# Reshaping an antibody Fv against a DUF2835 protein

The binder covers a short helix, the loop that follows it and the adjoining strand of a DUF2835 domain-containing protein from Verrucomicrobiota. This surface runs from glutamates on the helix, through aromatic and aliphatic side chains, to basic residues.

Target: MSTSAYFYLKLTTEELLEYYQGYKIFVRVRTYQGFTIKFRAEHLRQWVTPLGIDGEFEIVFDKHNQFVSLRRLRAKGV

Starting Fv: VH: EVQLQQSGAELVRPGASVKLSCTASGFSLALGVIHWVKQRPEQGLEWIGRIHVELGLTRYAPKFQDKATITADTSSNTAYLQLSSLTSEDTAVYYCTRILIDDGDYKQYWGQGTTLTVSS VL: DIQMTQTTSSLSASLGDRVTISCRASQDIDDELNWYQQKPDGTVKLLIYYASYLESGVPSRFSGSGSGTDYSLTISNLEQEDIATYFCQQFFKSPLTFGGGTKLEIK

Backbone model:
């Protein structure tokens, strides 16, 4: 039904400004599964910090390749 | 009505400075990014730089780094392009344009352009 | 810097024609490309963003396509109001750069 993928994303503050009130809509990442995805930068809003973004994420798409969810993965014992 | 209104044509001498204005009506300038673009006859369009208006953060094309200064005043809803040490190469039409990503959609408006003539 | 090349600087077509304007980037720009229309009076507006998305209020006879380094703007059913110069512009990497323009005339 849905597909999960995992990726690491680091954006500096300057890079992040190209997305938020900027001129870029989509973030492009290479997943740990080895394929490239694009998703709307608005989905990252809750993890934006003054230093940018630096974290690991799970993204879920439905069977029509529509965005379902994005969540930050918590490092457990790492 | 949403528009960007640019200041009128300028005739200036070499070596002077000029400050061009771009005033928003129908929306707040604080939302989005203002870009400035130079157009010379037969030379096409050149990106000068942009300002992220809310944060006051600028970025310039390298060739304009020492020529142009981009500012904005949210209280007057106006963005500015200052050009220094003018030469004949600065004779051009200058456009401001505003980009906002709203609800996942791209919204972009252009000013009408300001003609700058640098003449001895 | 990324160079944007529009090899056709001028193009003549008839009303009702289908016209394709090409734009090539000096490197892959990941669909981060806009198309602009500049009317003879100098008025500029955005037609297409992200290579293929139609801007609100732009007639559906305009469409964009391409990927990687090669992009196209297509105007179907050409109308008199489409007399203009068309520019592509990349926003993949600073400095943002424009193609040289393609002037479209109706014969």
């Amino acid at each position: 039904m849905s597909t999960s993928a995992y990726f690491y994303l680091k954006l500096t503050t300057e890079e992040l400004l190209e997305y938020y009130q900027g001129y870029k809509i989509f973030v492009r990442v290479r997943t740990y599964q080895g394929f490239t995805i694009k998703f709307r930068a608005e989905h990252l809003r809750q993890w934006v910090t003054p230093l940018g973004i630096d974290g690991e994420f799970e993204i879920v798409f439905d069977k029509h390749n529509q965005f379902v969810s994005l969540r930050r993965l918590r490092a457990k014992g790492v | 009505e949403v528009q960007l209104q640019q200041s009128g044509a300028e005739l200036v001498r070499p070596g002077a400075s000029v400050k061009l204005s771009c005033t928003a009506s129908g929306f707040s300038l604080a939302l989005g990014v203002i870009h400035w673009v130079k157009q010379r006859p037969e030379q096409g369009l050149e990106w000068i730089g942009r300002i992220h208006v809310e944060l006051g953060l600028t970025r310039y094309a390298p060739k304009f780094q020492d020529k142009a200064t981009i500012t904005a005043d949210t209280s007057s809803n106006t963005a500015y392009l200052q050009l220094s040490s003018l030469t004949s190469e600065d004779t051009a039409v200058y456009y401001c344009t505003r980009i906002l990503i709203d609800d996942g959609d791209y919204k972009q408006y252009w000013g009408q352009g300001t003609t700058l003539t640098v003449s001895s | 810097d990324i160079q944007m090349t529009q090899t056709t600087s001028s193009l003549s077509a008839s009303l009702g024609d289908r016209v394709t304007i090409s734009c090539r980037a000096s490197q892959d720009i990941d669909d981060e490309l806009n198309w602009y229309q500049q009317k003879p009076d100098g008025t500029v507006k955005l037609l297409i963003y992200y290579a293929s998305y139609l801007e609100s209020g732009v007639p559906s006879r305009f469409s964009g396509s391409g990927s990687g380094t090669d992009y196209s703007l297509t105007i179907s059913n050409l109308e008199q109001e489409d007399i203009a110069t068309y520019f592509c512009q990349q926003f993949f990497k600073s400095p943002l750069t424009f193609g040289g323009g393609t002037k479209l005339e109706i014969k």

H: and L: mark the binder's heavy and light chains, each numbered sequentially, and unprefixed residues belong to the target. Every structure and outcome here is a computed prediction, untested by experiment.

At the start, H:H35, H:I99, H:Y106, L:F91 and L:L96 surround Y23 in the target's loop. CDR-H2 lies against the helix, while CDR-L1 and CDR-L2 reach the strand. Each round makes two swaps in the parent, the best design so far, so neither swap is tested alone.

## Round 1: H:V33R and L:F91Y

These swaps have a strongly negative predicted effect. In the parent, H:V33 rests against G22, and L:F91 in CDR-L3 against Y23 and K24. The variant has no reliable pose, perhaps because a long arginine or an added hydroxyl crowds the loop.

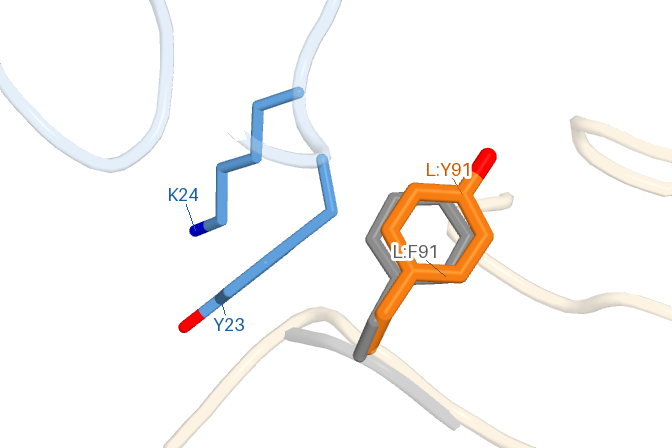
L:F91Y is overlaid on the parent's pose near Y23 and K24, with the old side chain gray, the new one orange and target residues blue. Here and below, any dashes link polar atoms that lie close in one sampled model; the description keeps to bonds found in a majority of the models.

## Round 2: L:Y53F and L:F91W

Predicted binding is sharply reduced, and again the model cannot place the binder with confidence. L:Y53 only grazes F26, so the larger ring at L:91, beside Y23 and K24, is the likelier cause.

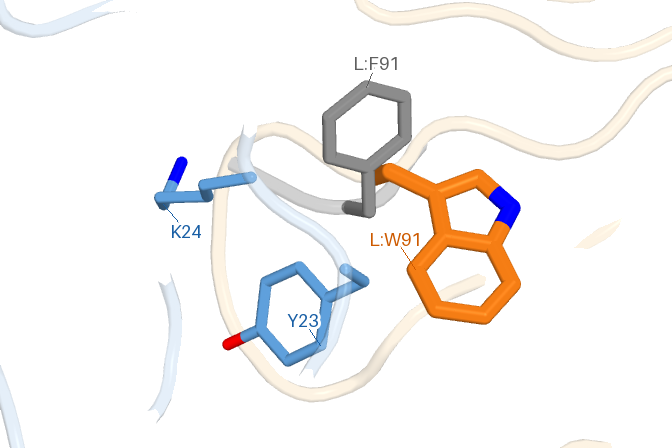
L:F91W is shown beside Y23 and K24.

## Round 3: H:I99P and L:D30Y

The predicted effect is positive, making this the new parent. Proline keeps the contact with Y23 and may stiffen CDR-H3. In CDR-L1, tyrosine gives up salt bridges to R28 and K38 but still lies against R28, as aromatic rings often do with arginine. Elsewhere, H:R50 gains a salt bridge to E14, H:H52 a hydrogen bond to E18, and L:Y50 a contact with K24.

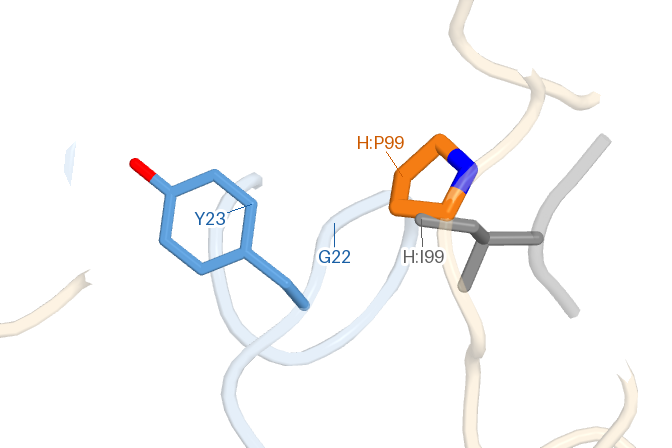
H:I99P is shown with G22 and Y23.

## Round 4: L:F91D and L:L96V

Predicted binding is greatly reduced. Both original side chains press against Y23, and the variant has no dependable pose. Adding a charge and shortening a leucine probably spoil the ring's nonpolar surroundings.

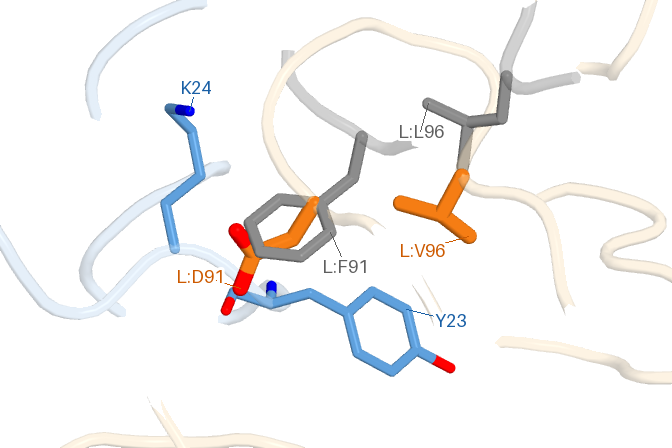
L:F91D and L:L96V are shown near Y23 and K24.

## Round 5: L:Y30D and L:Y53M

This pair has a negative predicted effect. Aspartate restores the salt bridges to R28 and K38, and methionine makes fuller contact with F26, but H:H52 loses its hydrogen bond to E18. The bridges may be worth little once the cost of shedding water is paid.

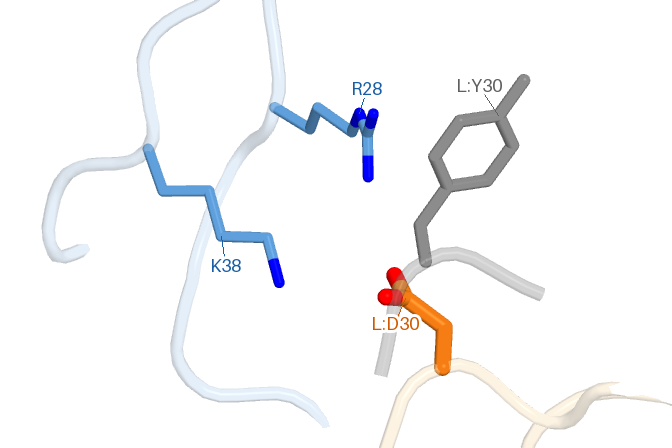
L:Y30D is shown with R28 and K38.

## Round 6: H:R59A and L:Y50M

The predicted effect is strongly negative, with no trustworthy pose. Alanine cannot replace the H:R59 salt bridge to E14. Methionine removes the CDR-L2 tyrosine that covers K24, I25 and F26 and hydrogen-bonds to the backbone of the latter two. Either loss could be responsible.

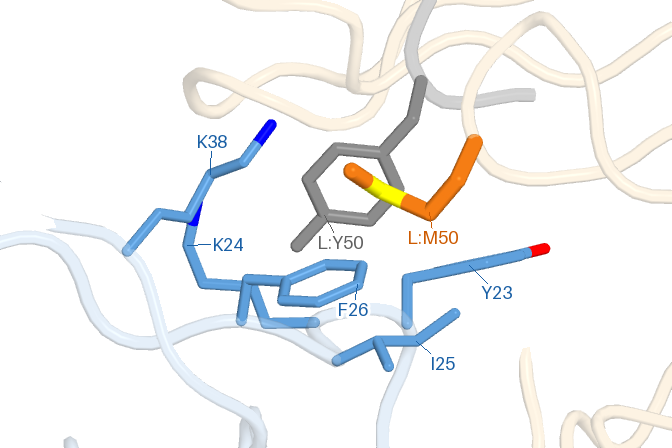
L:Y50M is shown among Y23, K24, I25, F26 and K38.

## Round 7: H:L31S and H:L55Y

Predicted binding is greatly improved, and both swaps pass into the parent. In CDR-H1, leucine only brushes Q21, whereas the serine's backbone hydrogen-bonds to it. In CDR-H2, tyrosine keeps the contact with L17 and may cover that helix residue more fully.

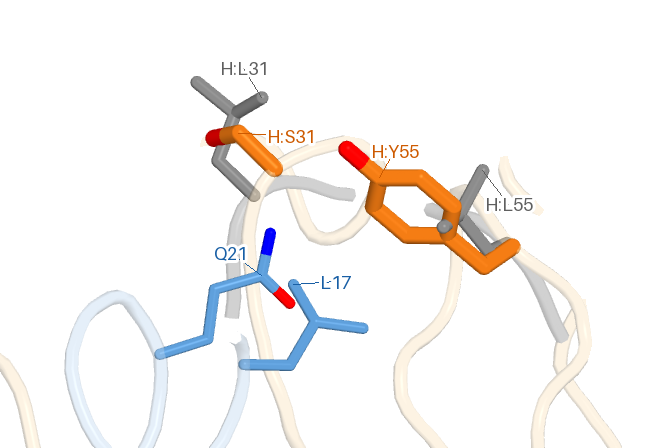
H:L55Y and H:L31S are shown with L17 and Q21.

## Round 8: H:R50H and H:P99Y

Here predicted binding is heavily reduced. Histidine, shorter and mostly neutral, loses the salt bridges that H:R50 now makes to E14 and E18. Tyrosine at H:99 touches Y23 but lacks proline's contact with G22. The H:S31 bond to Q21 also disappears, and new hydrogen bonds from H:E54 and H:Y106 apparently cannot compensate.

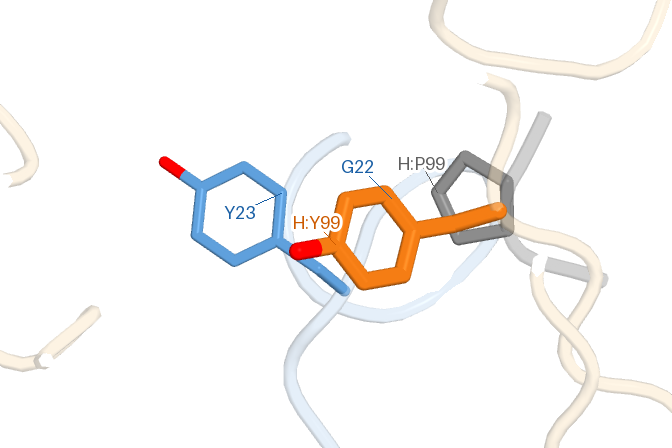
H:P99Y is shown beside G22 and Y23.

## Round 9: H:Y55L and H:P99I

Restoring these starting residues has a large negative predicted effect. Leucine scarcely reaches L17, isoleucine keeps Y23 but loses G22, and H:R50 lets go of E18. H:S31 remains, so the serine cannot sustain the earlier gains without this pair.

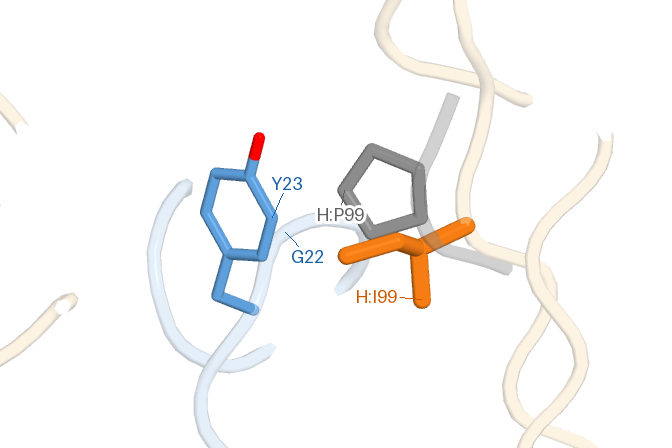
H:P99I is shown next to G22 and Y23.

## Round 10: H:R50T and L:F92L

Predicted binding is much reduced. Threonine makes no lasting target contact, forfeiting the bridges to E14 and E18, although H:R59 picks up E18. L:92 keeps its hydrogen bond to K24, which comes from its backbone. The missing arginine is a plausible cause, though L:E32 also loses its packing against K24.

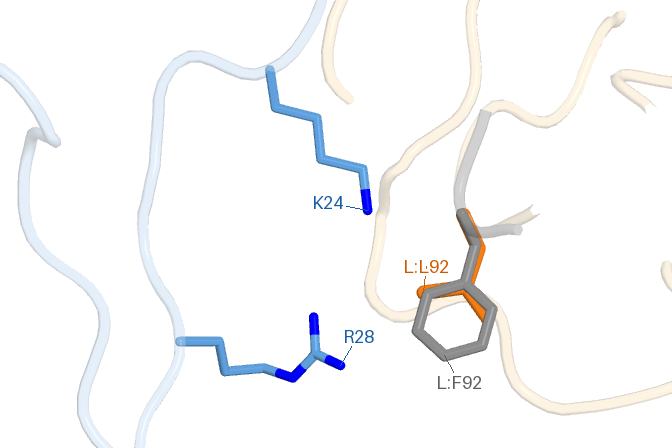
L:F92L is shown with K24 and R28.

## Round 11: H:H52Y and H:Q108V

Predicted binding is improved, and this variant becomes the parent. Tyrosine retains the contacts with L17 and Q21, replacing histidine's hydrogen bonds to E18 and Q21 with one to the E18 backbone. In CDR-H3, nonpolar valine settles against Y23, which glutamine hardly reaches, and H:Y106 bonds to the Y23 backbone. The H:R50 bridge to E18 is lost, so it seems dispensable.

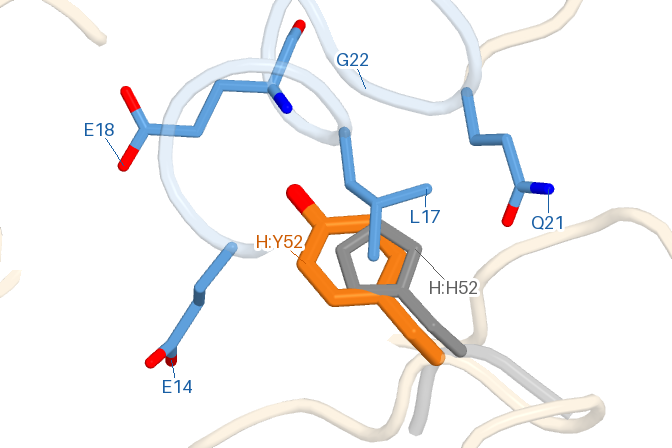
H:H52Y is shown among E14, L17, E18, Q21 and G22.

## Round 12: H:S31M and L:Q89L

Predicted binding is essentially unchanged, and the parent stays. Methionine preserves the backbone hydrogen bond to Q21, which needs no serine hydroxyl. Leucine at L:89 withdraws from Y23 while H:I101 gains contact with it, possibly an even trade.

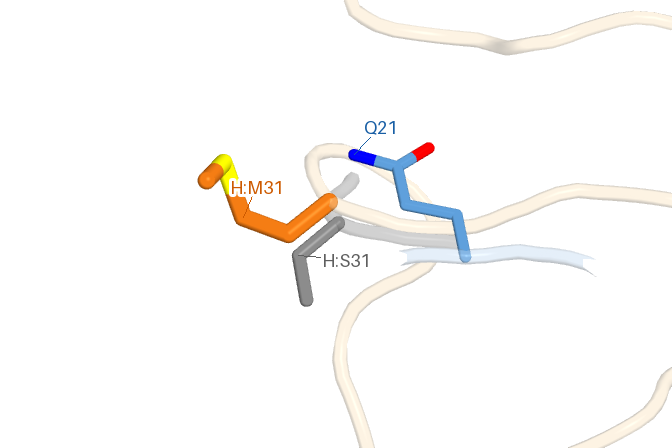
H:S31M is shown beside Q21.

## Round 13: H:Y52W and H:Y106F

The predicted effect is negative. Tryptophan spreads onto E18 and G22 but loses the bond to the E18 backbone. Phenylalanine still touches Y23 and I25 but cannot bond to the Y23 backbone. Broader contact apparently fails to repay the loss of the tyrosine hydroxyls.

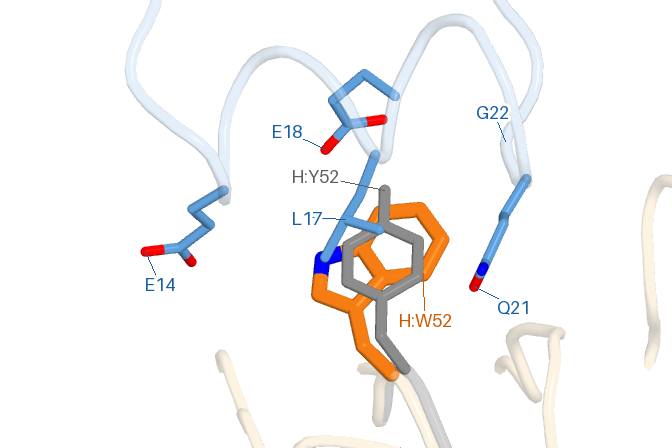
H:Y52W is shown among E14, L17, E18, Q21 and G22.

## Round 14: H:P99M and L:Y50Q

With these swaps, predicted binding is reduced. Methionine keeps G22 and Y23, but glutamine retains only the F26 contact and loses tyrosine's bonds to the target backbone. H:V108 also leaves Y23. The direct losses point to L:50, though proline's rigidity may be missed too.

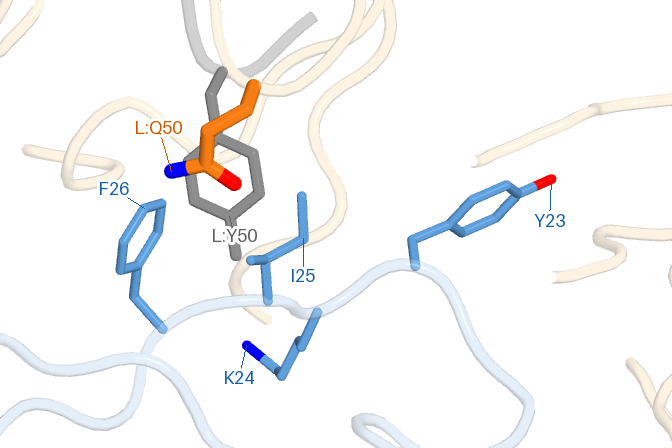
L:Y50Q is shown with Y23, K24, I25 and F26.

## Round 15: H:Y106I and L:L96R

This combination has a negative predicted effect. Isoleucine touches Y23 but loses I25 and the backbone hydrogen bond. Arginine trades leucine's contact with Y23 for a salt bridge to E18, and H:V108 slips off Y23 too. Enclosing that ring seems to matter more than adding a charge pair.

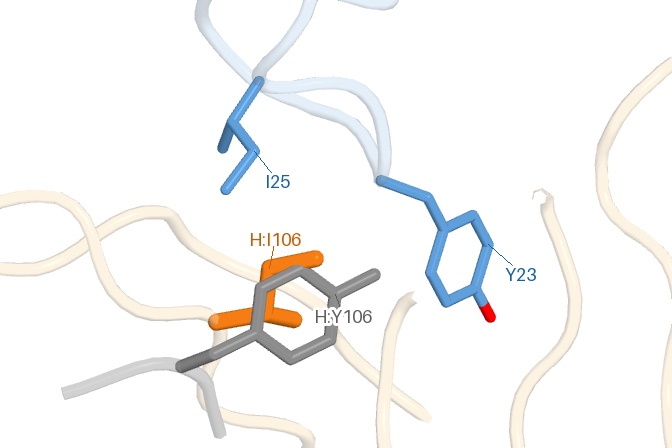
H:Y106I is shown beside Y23 and I25.

## Round 16: H:P99V and L:F91V

Predicted binding is reduced. Valine at H:99 keeps G22 and Y23, while valine at L:91 reaches Y23 but not K24. The H:Y52 hydrogen bond and the H:V108 contact also vanish. A small nonpolar residue at L:91 permits a pose but probably underfills the site.

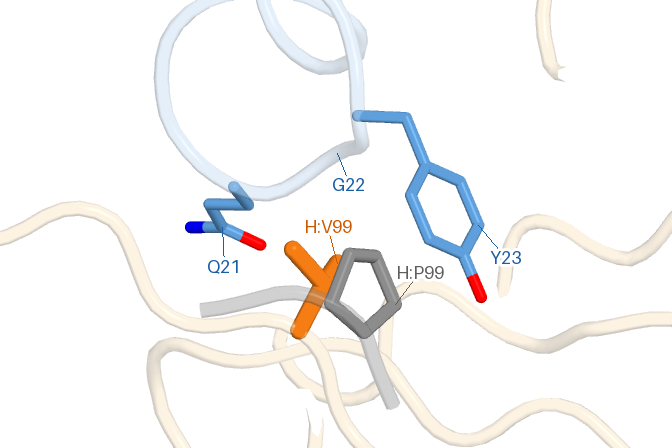
H:P99V is shown with Q21, G22 and Y23.

## Round 17: H:Y55H and L:E32W

The predicted effect is negative and large. Histidine still touches L17, with a smaller, more polar ring. Tryptophan lies against K24 and R28 but cannot make glutamate's salt bridge to K24. Lost charge pairing, poorer cover of L17, or both could explain the drop.

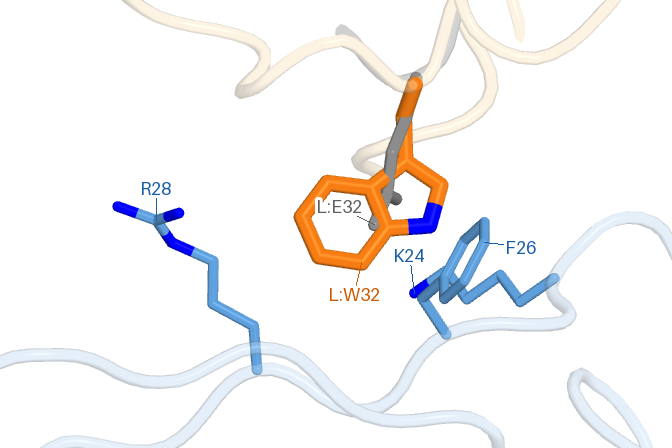
L:E32W is shown near K24, F26 and R28.

## The final design

The best design comes from round 11 and carries H:L31S, H:H52Y, H:L55Y, H:I99P, H:Q108V and L:D30Y. Its interface is modelled with confidence, and its predicted binding is greatly improved over the start.

Final Fv: VH: EVQLQQSGAELVRPGASVKLSCTASGFSLASGVIHWVKQRPEQGLEWIGRIYVEYGLTRYAPKFQDKATITADTSSNTAYLQLSSLTSEDTAVYYCTRPLIDDGDYKVYWGQGTTLTVSS VL: DIQMTQTTSSLSASLGDRVTISCRASQDIYDELNWYQQKPDGTVKLLIYYASYLESGVPSRFSGSGSGTDYSLTISNLEQEDIATYFCQQFFKSPLTFGGGTKLEIK

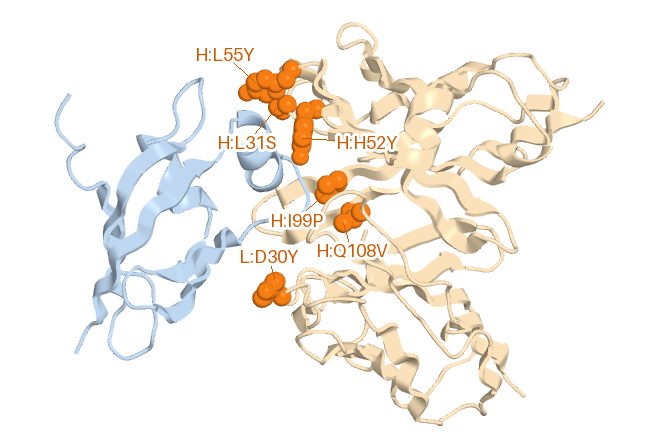
The final complex shows the target in pale blue, the binder in pale orange and side chains changed from the start as orange spheres.

## What this target wants

The predictions favor a close, largely nonpolar enclosure for Y23, built from H:H35, H:P99, H:Y106, H:V108, L:Q89, L:F91 and L:L96. Phenylalanine at L:91 and proline at H:99 appear best, since every pair replacing either fares worse.

Tyrosines at H:52, H:106 and L:50 suit the target's exposed backbone, offering both a ring and a hydrogen bond. Tyrosine is also favored at H:55 against L17 and at L:30 against R28. H:31 bonds through its backbone and accepts serine or methionine.

The favored charges are H:R50 and H:R59 near E14, and L:E32 near K24. The predictions argue against removing these, against adding bulk or charge around Y23, and against trading aromatic or nonpolar contacts for extra salt bridges. Because the swaps come in pairs, each single-position preference remains an inference.